# Editing a nanobody against a DUF1214 domain-containing protein

The target is a DUF1214 domain-containing protein from Hyphomicrobiales.

Target sequence: MPVSFARLNTYQLRFAPNQLPPVKGFWSLTMYDKDMFFVANPINRYSMSLRTNPVREPDGSLIIYVQNESPGPGKEANWLPAPKERFDLMMRLYWPDENTPSILDGSWIIPAITKVD

Starting nanobody, numbered sequentially rather than by an antibody scheme: QVQLVESGGGSVQPGGSLRLSCVVSGYTFSNAVIGWFRQVPGKGLEWVSGISTSTGRTYYADSVKGRFTISQDNAKNTVYLQMNSLKPEDTAMYYCAAQMYDYRDGIVYLYWGKGTQVTVSS

Folding the sequences together gives this model.
């Protein structure tokens, strides 16, 4: 695979200010292992959404920490625990907005997951 | 299954041009966003350009604006990246990626190609 998210590495998914998934309903980001099973973790968290009350950065952006180990006590609200091996992230948009920016016309693009070291 | 196959990479002198192709198979293109990412060994993945197959709108990173042009041929399920005025810093493995949204299950699908090498050196 040319881009591997299933290594013993630290990744971030950053949504710019006002660039959260554009929905009238809700969105979620769910962690699966390579076999599409949920990943056991210390905080029993299997998905992220606004209902998990993630903390915004001072500039209004949202950072989700995708990693096996805790990113620290001040960042655990934004932690989506990952396995030590390959993983898949599944994003769902329920009732997407039709007006730009929108996933429907391609003007909203999922942010790149970035390796952090 | 959705598959992306890149081609058109190679070696070129600074100031030269290359055209990358990405052929997507296994799903219809009518509502996808096809993009290009690049990676220099030991560095992070950098987004380069994208095109909405449904609207034809194009998007570019600041580092390539004015030099690169993305386009599509929906009849061939192919997206092109025309790279002009190439610089040594454009040297990277270039990956095609497709973002597809399926309204039936609400899932955003993201598919990646295997990459094609672009090398710009004198």
């Amino acid at each position: 695979m040319p881009v591997s998210f299933a290594r013993l590495n630290t990744y971030q998914l950053r949504f710019a200010p006002n660039q959260l998934p554009p929905v009238k309903g809700f969105w979620s980001l769910t962690m699966y292992d390579k076999d599409m099973f949920f990943v056991a973790n210390p905080i029993n968290r299997y998905s992220m959404s606004l209902r998990t009350n993630p903390v915004r950065e001072p500039d209004g952006s949202l950072i989700i920490y995708v990693q096996n180990e805790s990113p620290g006590p001040g960042k655990e609200a934004n932690w989506l625990p990952a396995p030590k091996e390959r993983f898949d992230l599944m994003m769902r948009l329920y009732w997407p907005d039709e007006n730009t920016p929108s996933i429907l016309d391609g003007s909203w693009i999922i942010p790149a997951i970035t390796k952090v070291d | 299954q959705v598959q992306l196959v890149e081609s058109g990479g190679g070696s070129v002198q600074p100031g030269g041009s290359l055209r990358l192709s990405c052929v997507v198979s296994g799903y219809t293109f009518s509502n996808a966003v096809i993009g290009w990412f690049r990676q220099v060994p030991g560095k992070g993945l950098e987004w380069v350009s994208g095109i909405s197959t449904s609207t034809g709108r194009t998007y570019y990173a600041d580092s390539v604006k004015g030099r690169f042009t993305i386009s599509q041929d929906n009849a061939k399920n192919t997206v092109y990246l025309q790279m002009n005025s190439l610089k040594p810093e454009d040297t990277a493995m270039y990956y095609c990626a497709a973002q597809m949204y399926d309204y039936r299950d609400g899932i955003v699908y993201l598919y990646w190609g295997k990459g094609t090498q672009v090398t710009v050196s004198s």

All structures and binding effects here are computed, not measured.

## Mutant 1

What does R57M/Q99H/Y101W do to the nanobody? It is predicted to be damaging. In the parent sequence, CDR2's Arg57 forms a salt bridge with target Asp105. In CDR3, Gln99 hydrogen-bonds to the target backbone at Trp108 and Ile110, and Tyr101 does so at Leu93. The mutant cannot be placed reliably, so which edit matters is unclear.

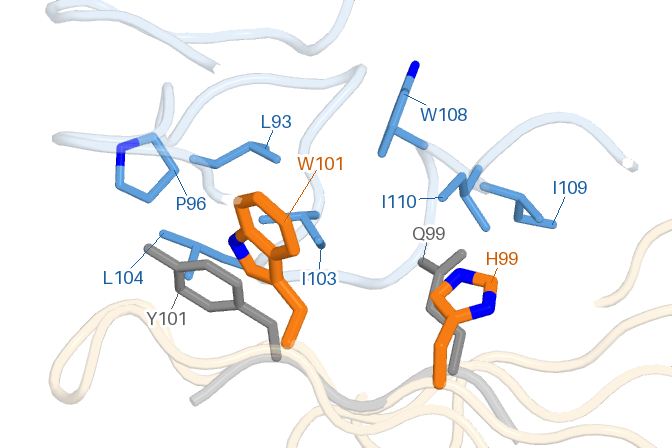
Y101W and Q99H overlaid on the parent pose, with old side chains gray, new ones orange and target residues, including Leu93, Trp108 and Ile110, blue. Dashes in these pictures mark polar contacts in a single prediction; the description keeps to bonds found in a majority of the models.

## Mutant 2

How does S52D/S54L fare in CDR2? It is expected to hurt, leaving the binding position uncertain. Binder Ser52 donates or accepts a hydrogen bond at target Asp105's backbone, while binder Ser54 only grazes the target. A second aspartate here might be repelled, or the leucine might crowd the surface.

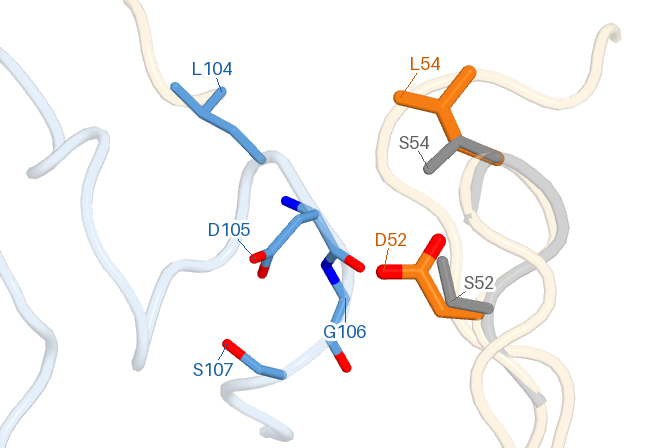
S52D/S54L overlaid on the parent pose beside target Leu104 and Asp105.

## Mutant 3

What about Y101V/D105I in CDR3? The modelled interface deteriorates, and no dependable pose emerges. Binder Tyr101 nestles against target Leu93, Pro96, Ile103 and Leu104, a hydrophobic patch that valine probably covers less well. Binder Asp105 merely brushes target Arg92, though its replacement may contribute.

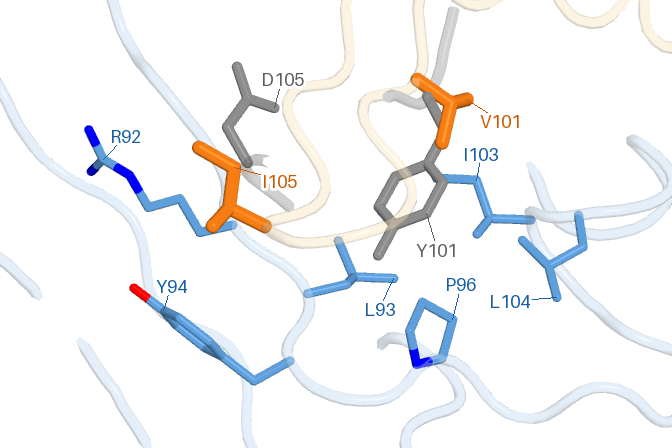
Y101V/D105I with target Arg92, Leu93, Pro96 and Ile103.

## Mutant 4

Where does S30G/S52G/Y109R leave us? It is predicted to be tolerated, with no clear gain, so the parent sequence stays. Binder position 30 remains out of contact, and Gly52 loses serine's hydrogen bond. New packing may compensate: binder Arg109, Asn31 and Leu110 meet target Met1, Leu104 and Val3, respectively.

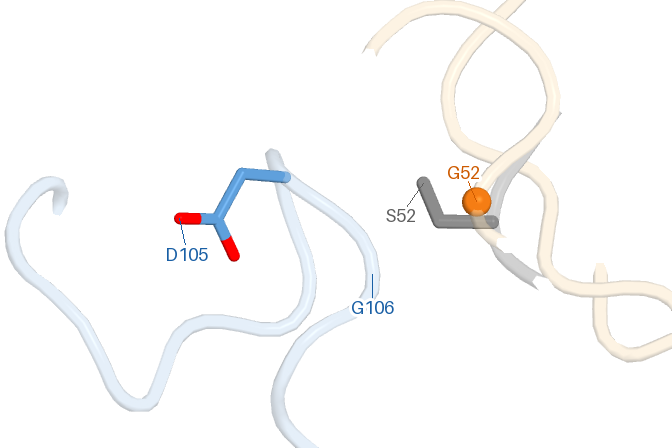
S52G beside target Asp105 and Gly106.

## Mutant 5

What should we expect from S54H/Y59S/D105E? The combination is predicted to be damaging. Of the three binder residues replaced, only Tyr59 in CDR2 makes substantial contact, against target Ser107. Serine may be too small to substitute, but the mutant's placement is too uncertain to tell.

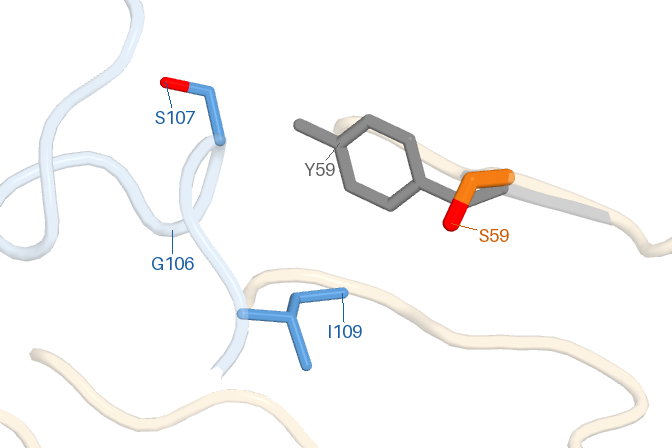
Y59S overlaid on the parent pose near target Ser107.

## Mutant 6

How does CDR3 respond to D105T/V108A/Y109R? The modelled interface improves, and this becomes the parent sequence. The pose shifts, with binder Arg109 forming a salt bridge to target Asp88 and binder Thr105 gaining a backbone hydrogen bond to target Tyr94. Binder Ala108 keeps its backbone pairing with target Met91 but trades packing on target Met91 and Ile103 for Ile110. Y109R forms no such bridge in mutant 4, so its role seems to depend on the accompanying edits.

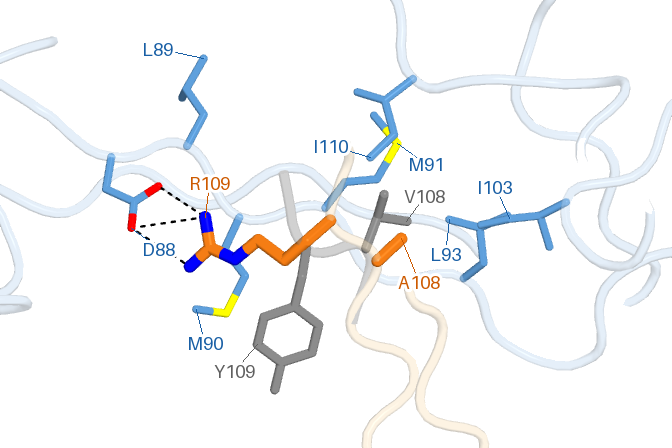
V108A and Y109R with target Asp88, Met91 and Ile110.

## Mutant 7

What happens with A32T/V33H in CDR1? The pair is expected to help and is carried forward. Binder Val33 simply rests against target Asp105, whereas histidine packs against target Asp105 and Gly106 and hydrogen-bonds to the backbone from Leu104 to Gly106. A polar ring plausibly suits this loop's available backbone groups. Binder Thr32 makes no lasting contact, and Gln99 and Leu110 lose some packing.

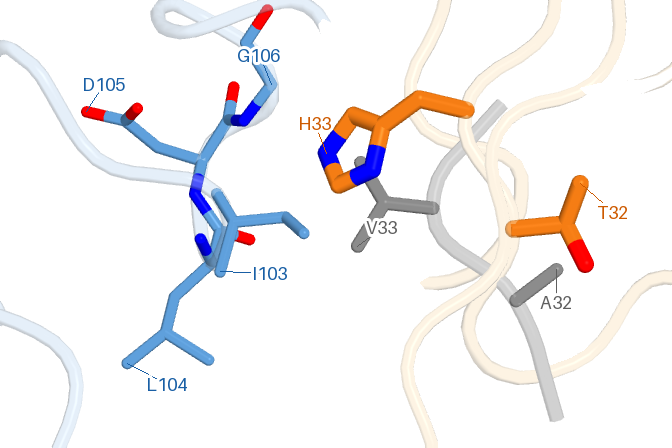
A32T/V33H beside target Leu104, Asp105 and Gly106.

## Mutant 8

What follows from Y101A/Y103A? The modelled interface deteriorates sharply, with no trustworthy pose. Binder Tyr103 has no persistent contact in the parent sequence, so the likelier cause is removing Tyr101's ring from the target's hydrophobic patch.

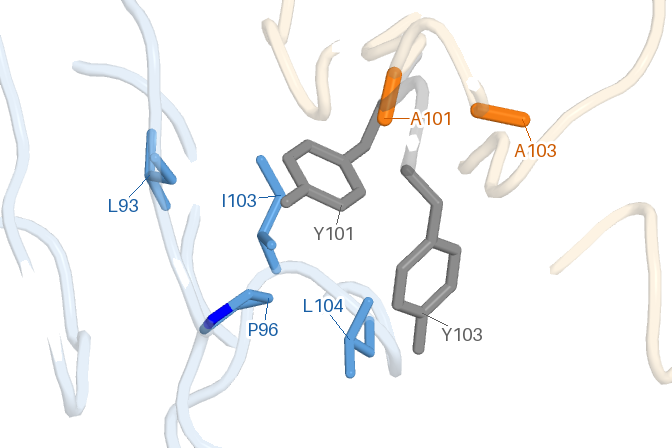
Y101A/Y103A overlaid on the parent pose with target Leu93, Pro96, Ile103 and Leu104.

## Mutant 9

And H33L/Y101I/Y103W? This is predicted to be severely damaging, and its contacts cannot be assigned. Leucine lacks the hydrogen-bonding ring of binder His33, while isoleucine, though hydrophobic, lacks Tyr101's flat face and hydroxyl. Either loss could matter, as could the added tryptophan.

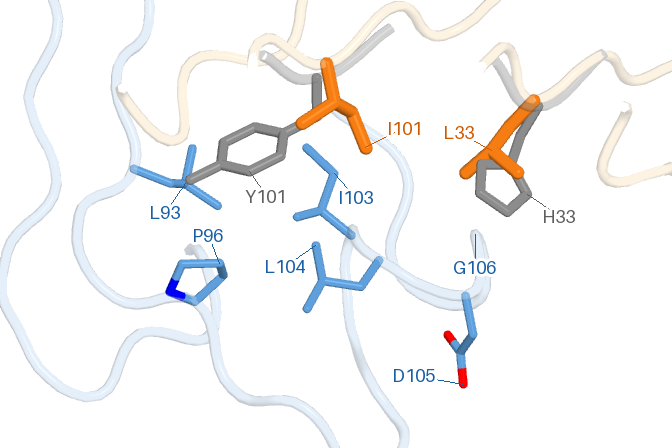
Y101I and H33L overlaid on the parent pose near target Leu93, Pro96 and Asp105.

## Mutant 10

What is the effect of Y103F/T105A? It is expected to hurt badly. Binder Phe103 gains packing against target Leu104, and binder Ala105 skims target Arg92 and Tyr94, much as threonine now does in the parent sequence. These contacts do not explain the loss.

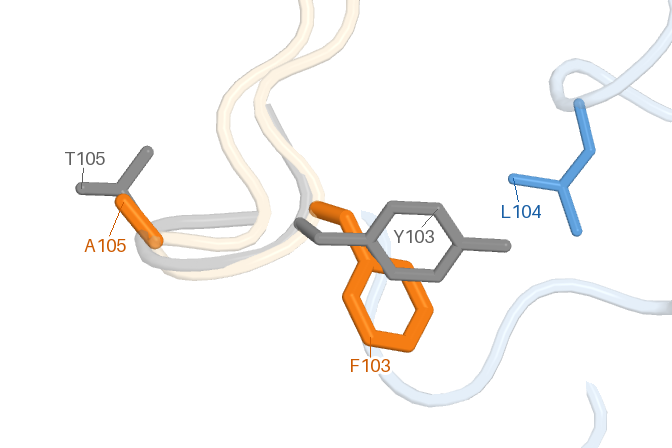
Y103F/T105A with target Leu104.

## Mutant 11

How does CDR2 take S52G/T53V? The pair is predicted to be advantageous and joins the parent sequence. Neither position holds a target contact before or after, and binder His33 loses its hydrogen bond to target Gly106. The contacts offer no explanation, although glycine might let the loop settle differently.

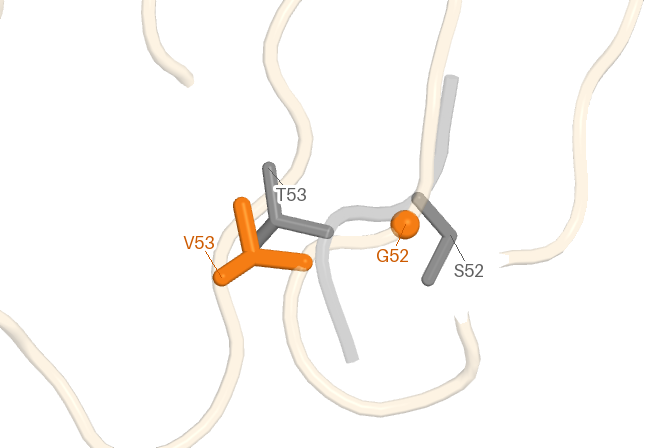
S52G/T53V, with no target residue near enough to draw.

## Mutant 12

What comes of Q99H/R109Q? The modelled interface deteriorates greatly, leaving no credible placement. Glutamine lacks the charge that binder Arg109 offers target Asp88. Histidine may also miss the hydrogen bonds that binder Gln99's flexible amide makes to the backbone of target Trp108 and Ile110. The two effects cannot be separated.

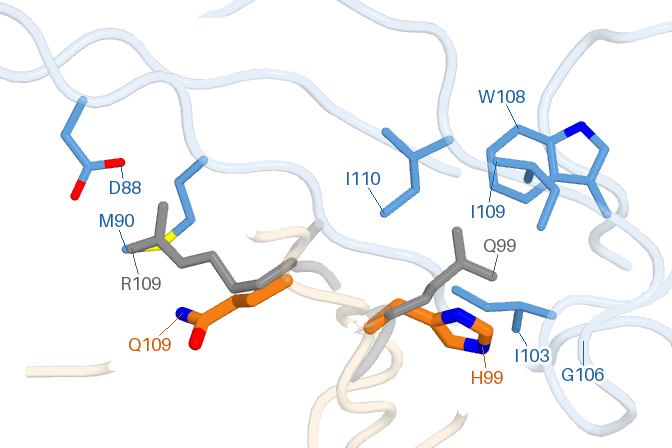
Q99H/R109Q overlaid on the parent pose with target Asp88, Trp108 and Ile110.

## Mutant 13

Which way does H33L/G106W go? It is expected to hurt. Binder Trp106 keeps glycine's backbone pairing with target Leu93 and adds packing against target Phe26, Arg92 and Tyr94. Binder Leu33 retains histidine's packing but loses the hydrogen bond to target Asp105. The extra contact may fail to repay that loss, or tryptophan may strain CDR3.

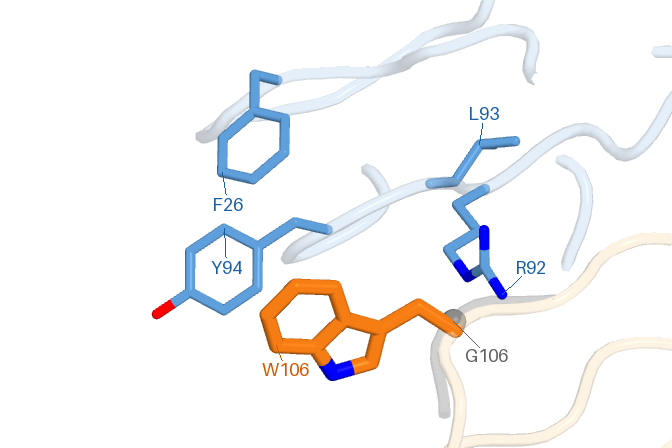
G106W among target Phe26, Arg92, Leu93 and Tyr94.

## Mutant 14

What would you predict for Y59H/Y101I? It is expected to hurt considerably, and no reliable pose results. Binder Tyr59 now only brushes target Asp105, so suspicion falls mainly on losing binder Tyr101's packing and hydrogen bond.

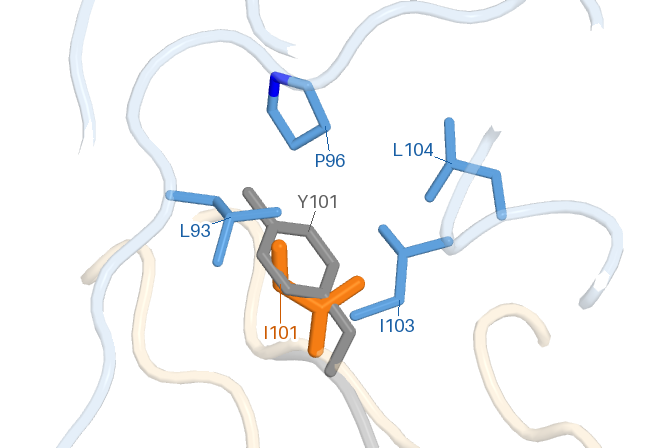
Y101I with target Leu93, Pro96, Ile103 and Leu104.

## Mutant 15

How does S30G/Y59L compare? The modelled interface improves, and both edits are kept. Binder Leu59 sits against target Ser107, replacing tyrosine's glancing contact with target Asp105. Leucine may fit this pose better, although Gly30 in CDR1, still out of contact, could act through loop shape.

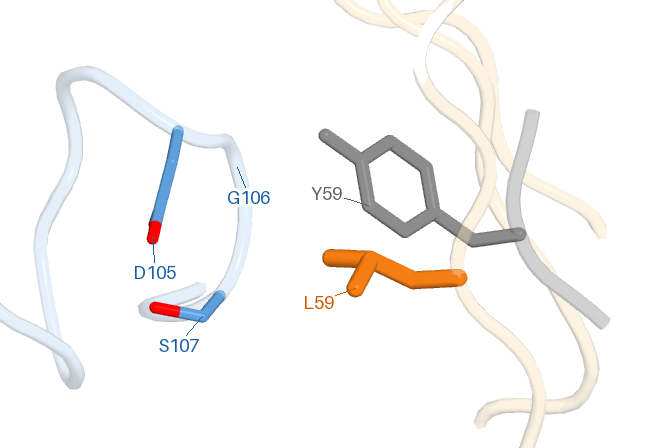
Y59L beside target Asp105, Gly106 and Ser107.

## Mutant 16

What does G106K/R109H bring? It is predicted to be highly damaging. The pose moves, and binder His109 only grazes target Ile110, giving up the salt bridge to target Asp88. Binder Lys106 preserves the backbone pairing and leans on target Tyr94. The lost bridge is a plausible cause, as is placing lysine near positively charged target Arg92.

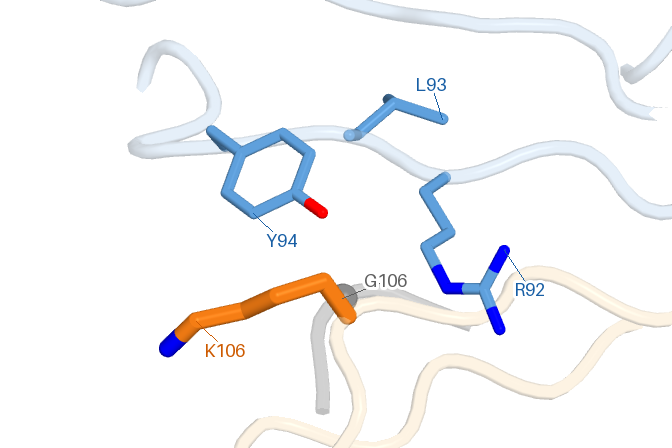
G106K with target Arg92, Leu93 and Tyr94.

## Mutant 17

How about Y101V/G106F? The modelled interface deteriorates steeply, and the binding geometry is unresolved. Valine presumably cannot replace binder Tyr101 on the hydrophobic patch, while phenylalanine adds bulk where binder Gly106 pairs with target Leu93.

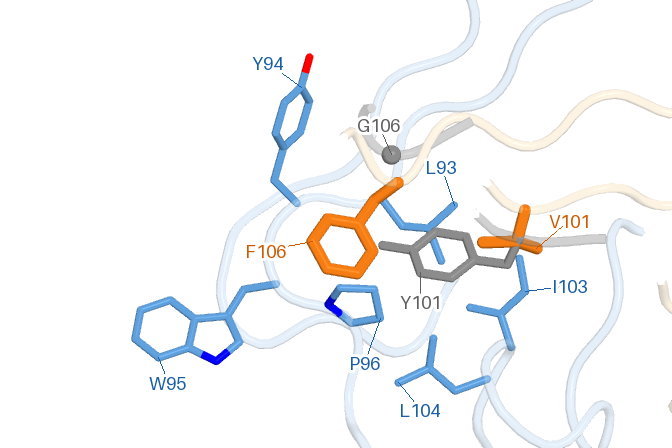
Y101V/G106F near target Leu93, Tyr94, Trp95 and Pro96.

## What does this target want?

The best design is mutant 15, predicted to be far better than the start. It carries S30G/A32T/V33H/S52G/T53V/Y59L/D105T/V108A/Y109R, and its interface is modelled with confidence.

Final sequence: QVQLVESGGGSVQPGGSLRLSCVVSGYTFGNTHIGWFRQVPGKGLEWVSGIGVSTGRTLYADSVKGRFTISQDNAKNTVYLQMNSLKPEDTAMYYCAAQMYDYRTGIARLYWGKGTQVTVSS

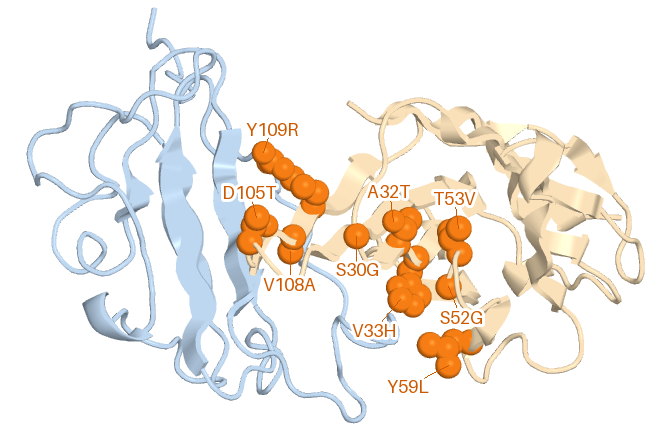
The whole final complex, with the target pale blue, the binder pale orange and side chains that differ from the start as orange spheres.

The predictions favor a CDR3 lying along the target's strand. Small binder residues Gly106 and Ala108 pair with the backbone of target Leu93 and Met91, while binder Ile107 packs against target Met90 and Arg92. Around these, the favored binder side chains are aromatic Tyr101 for the hydrophobic patch, the Gln99 amide for the target's loop backbone, and positive Arg109 for target Asp88.

Outside CDR3, the predictions favor a hydrogen-bonding His33 beside target Asp105 and a medium-sized hydrophobic Leu59 against target Ser107. Binder Phe37, Tyr103 and Leu110 add packing on target Ile109, Pro96 and Ile110, respectively.

The predictions disfavor mutants that replace binder Tyr101, Tyr103, Gln99, His33 or Arg109, enlarge Gly106, or put aspartate at position 52. Because every edit comes with others, these preferences are inferred from combinations, and added contact alone does not ensure better predicted binding.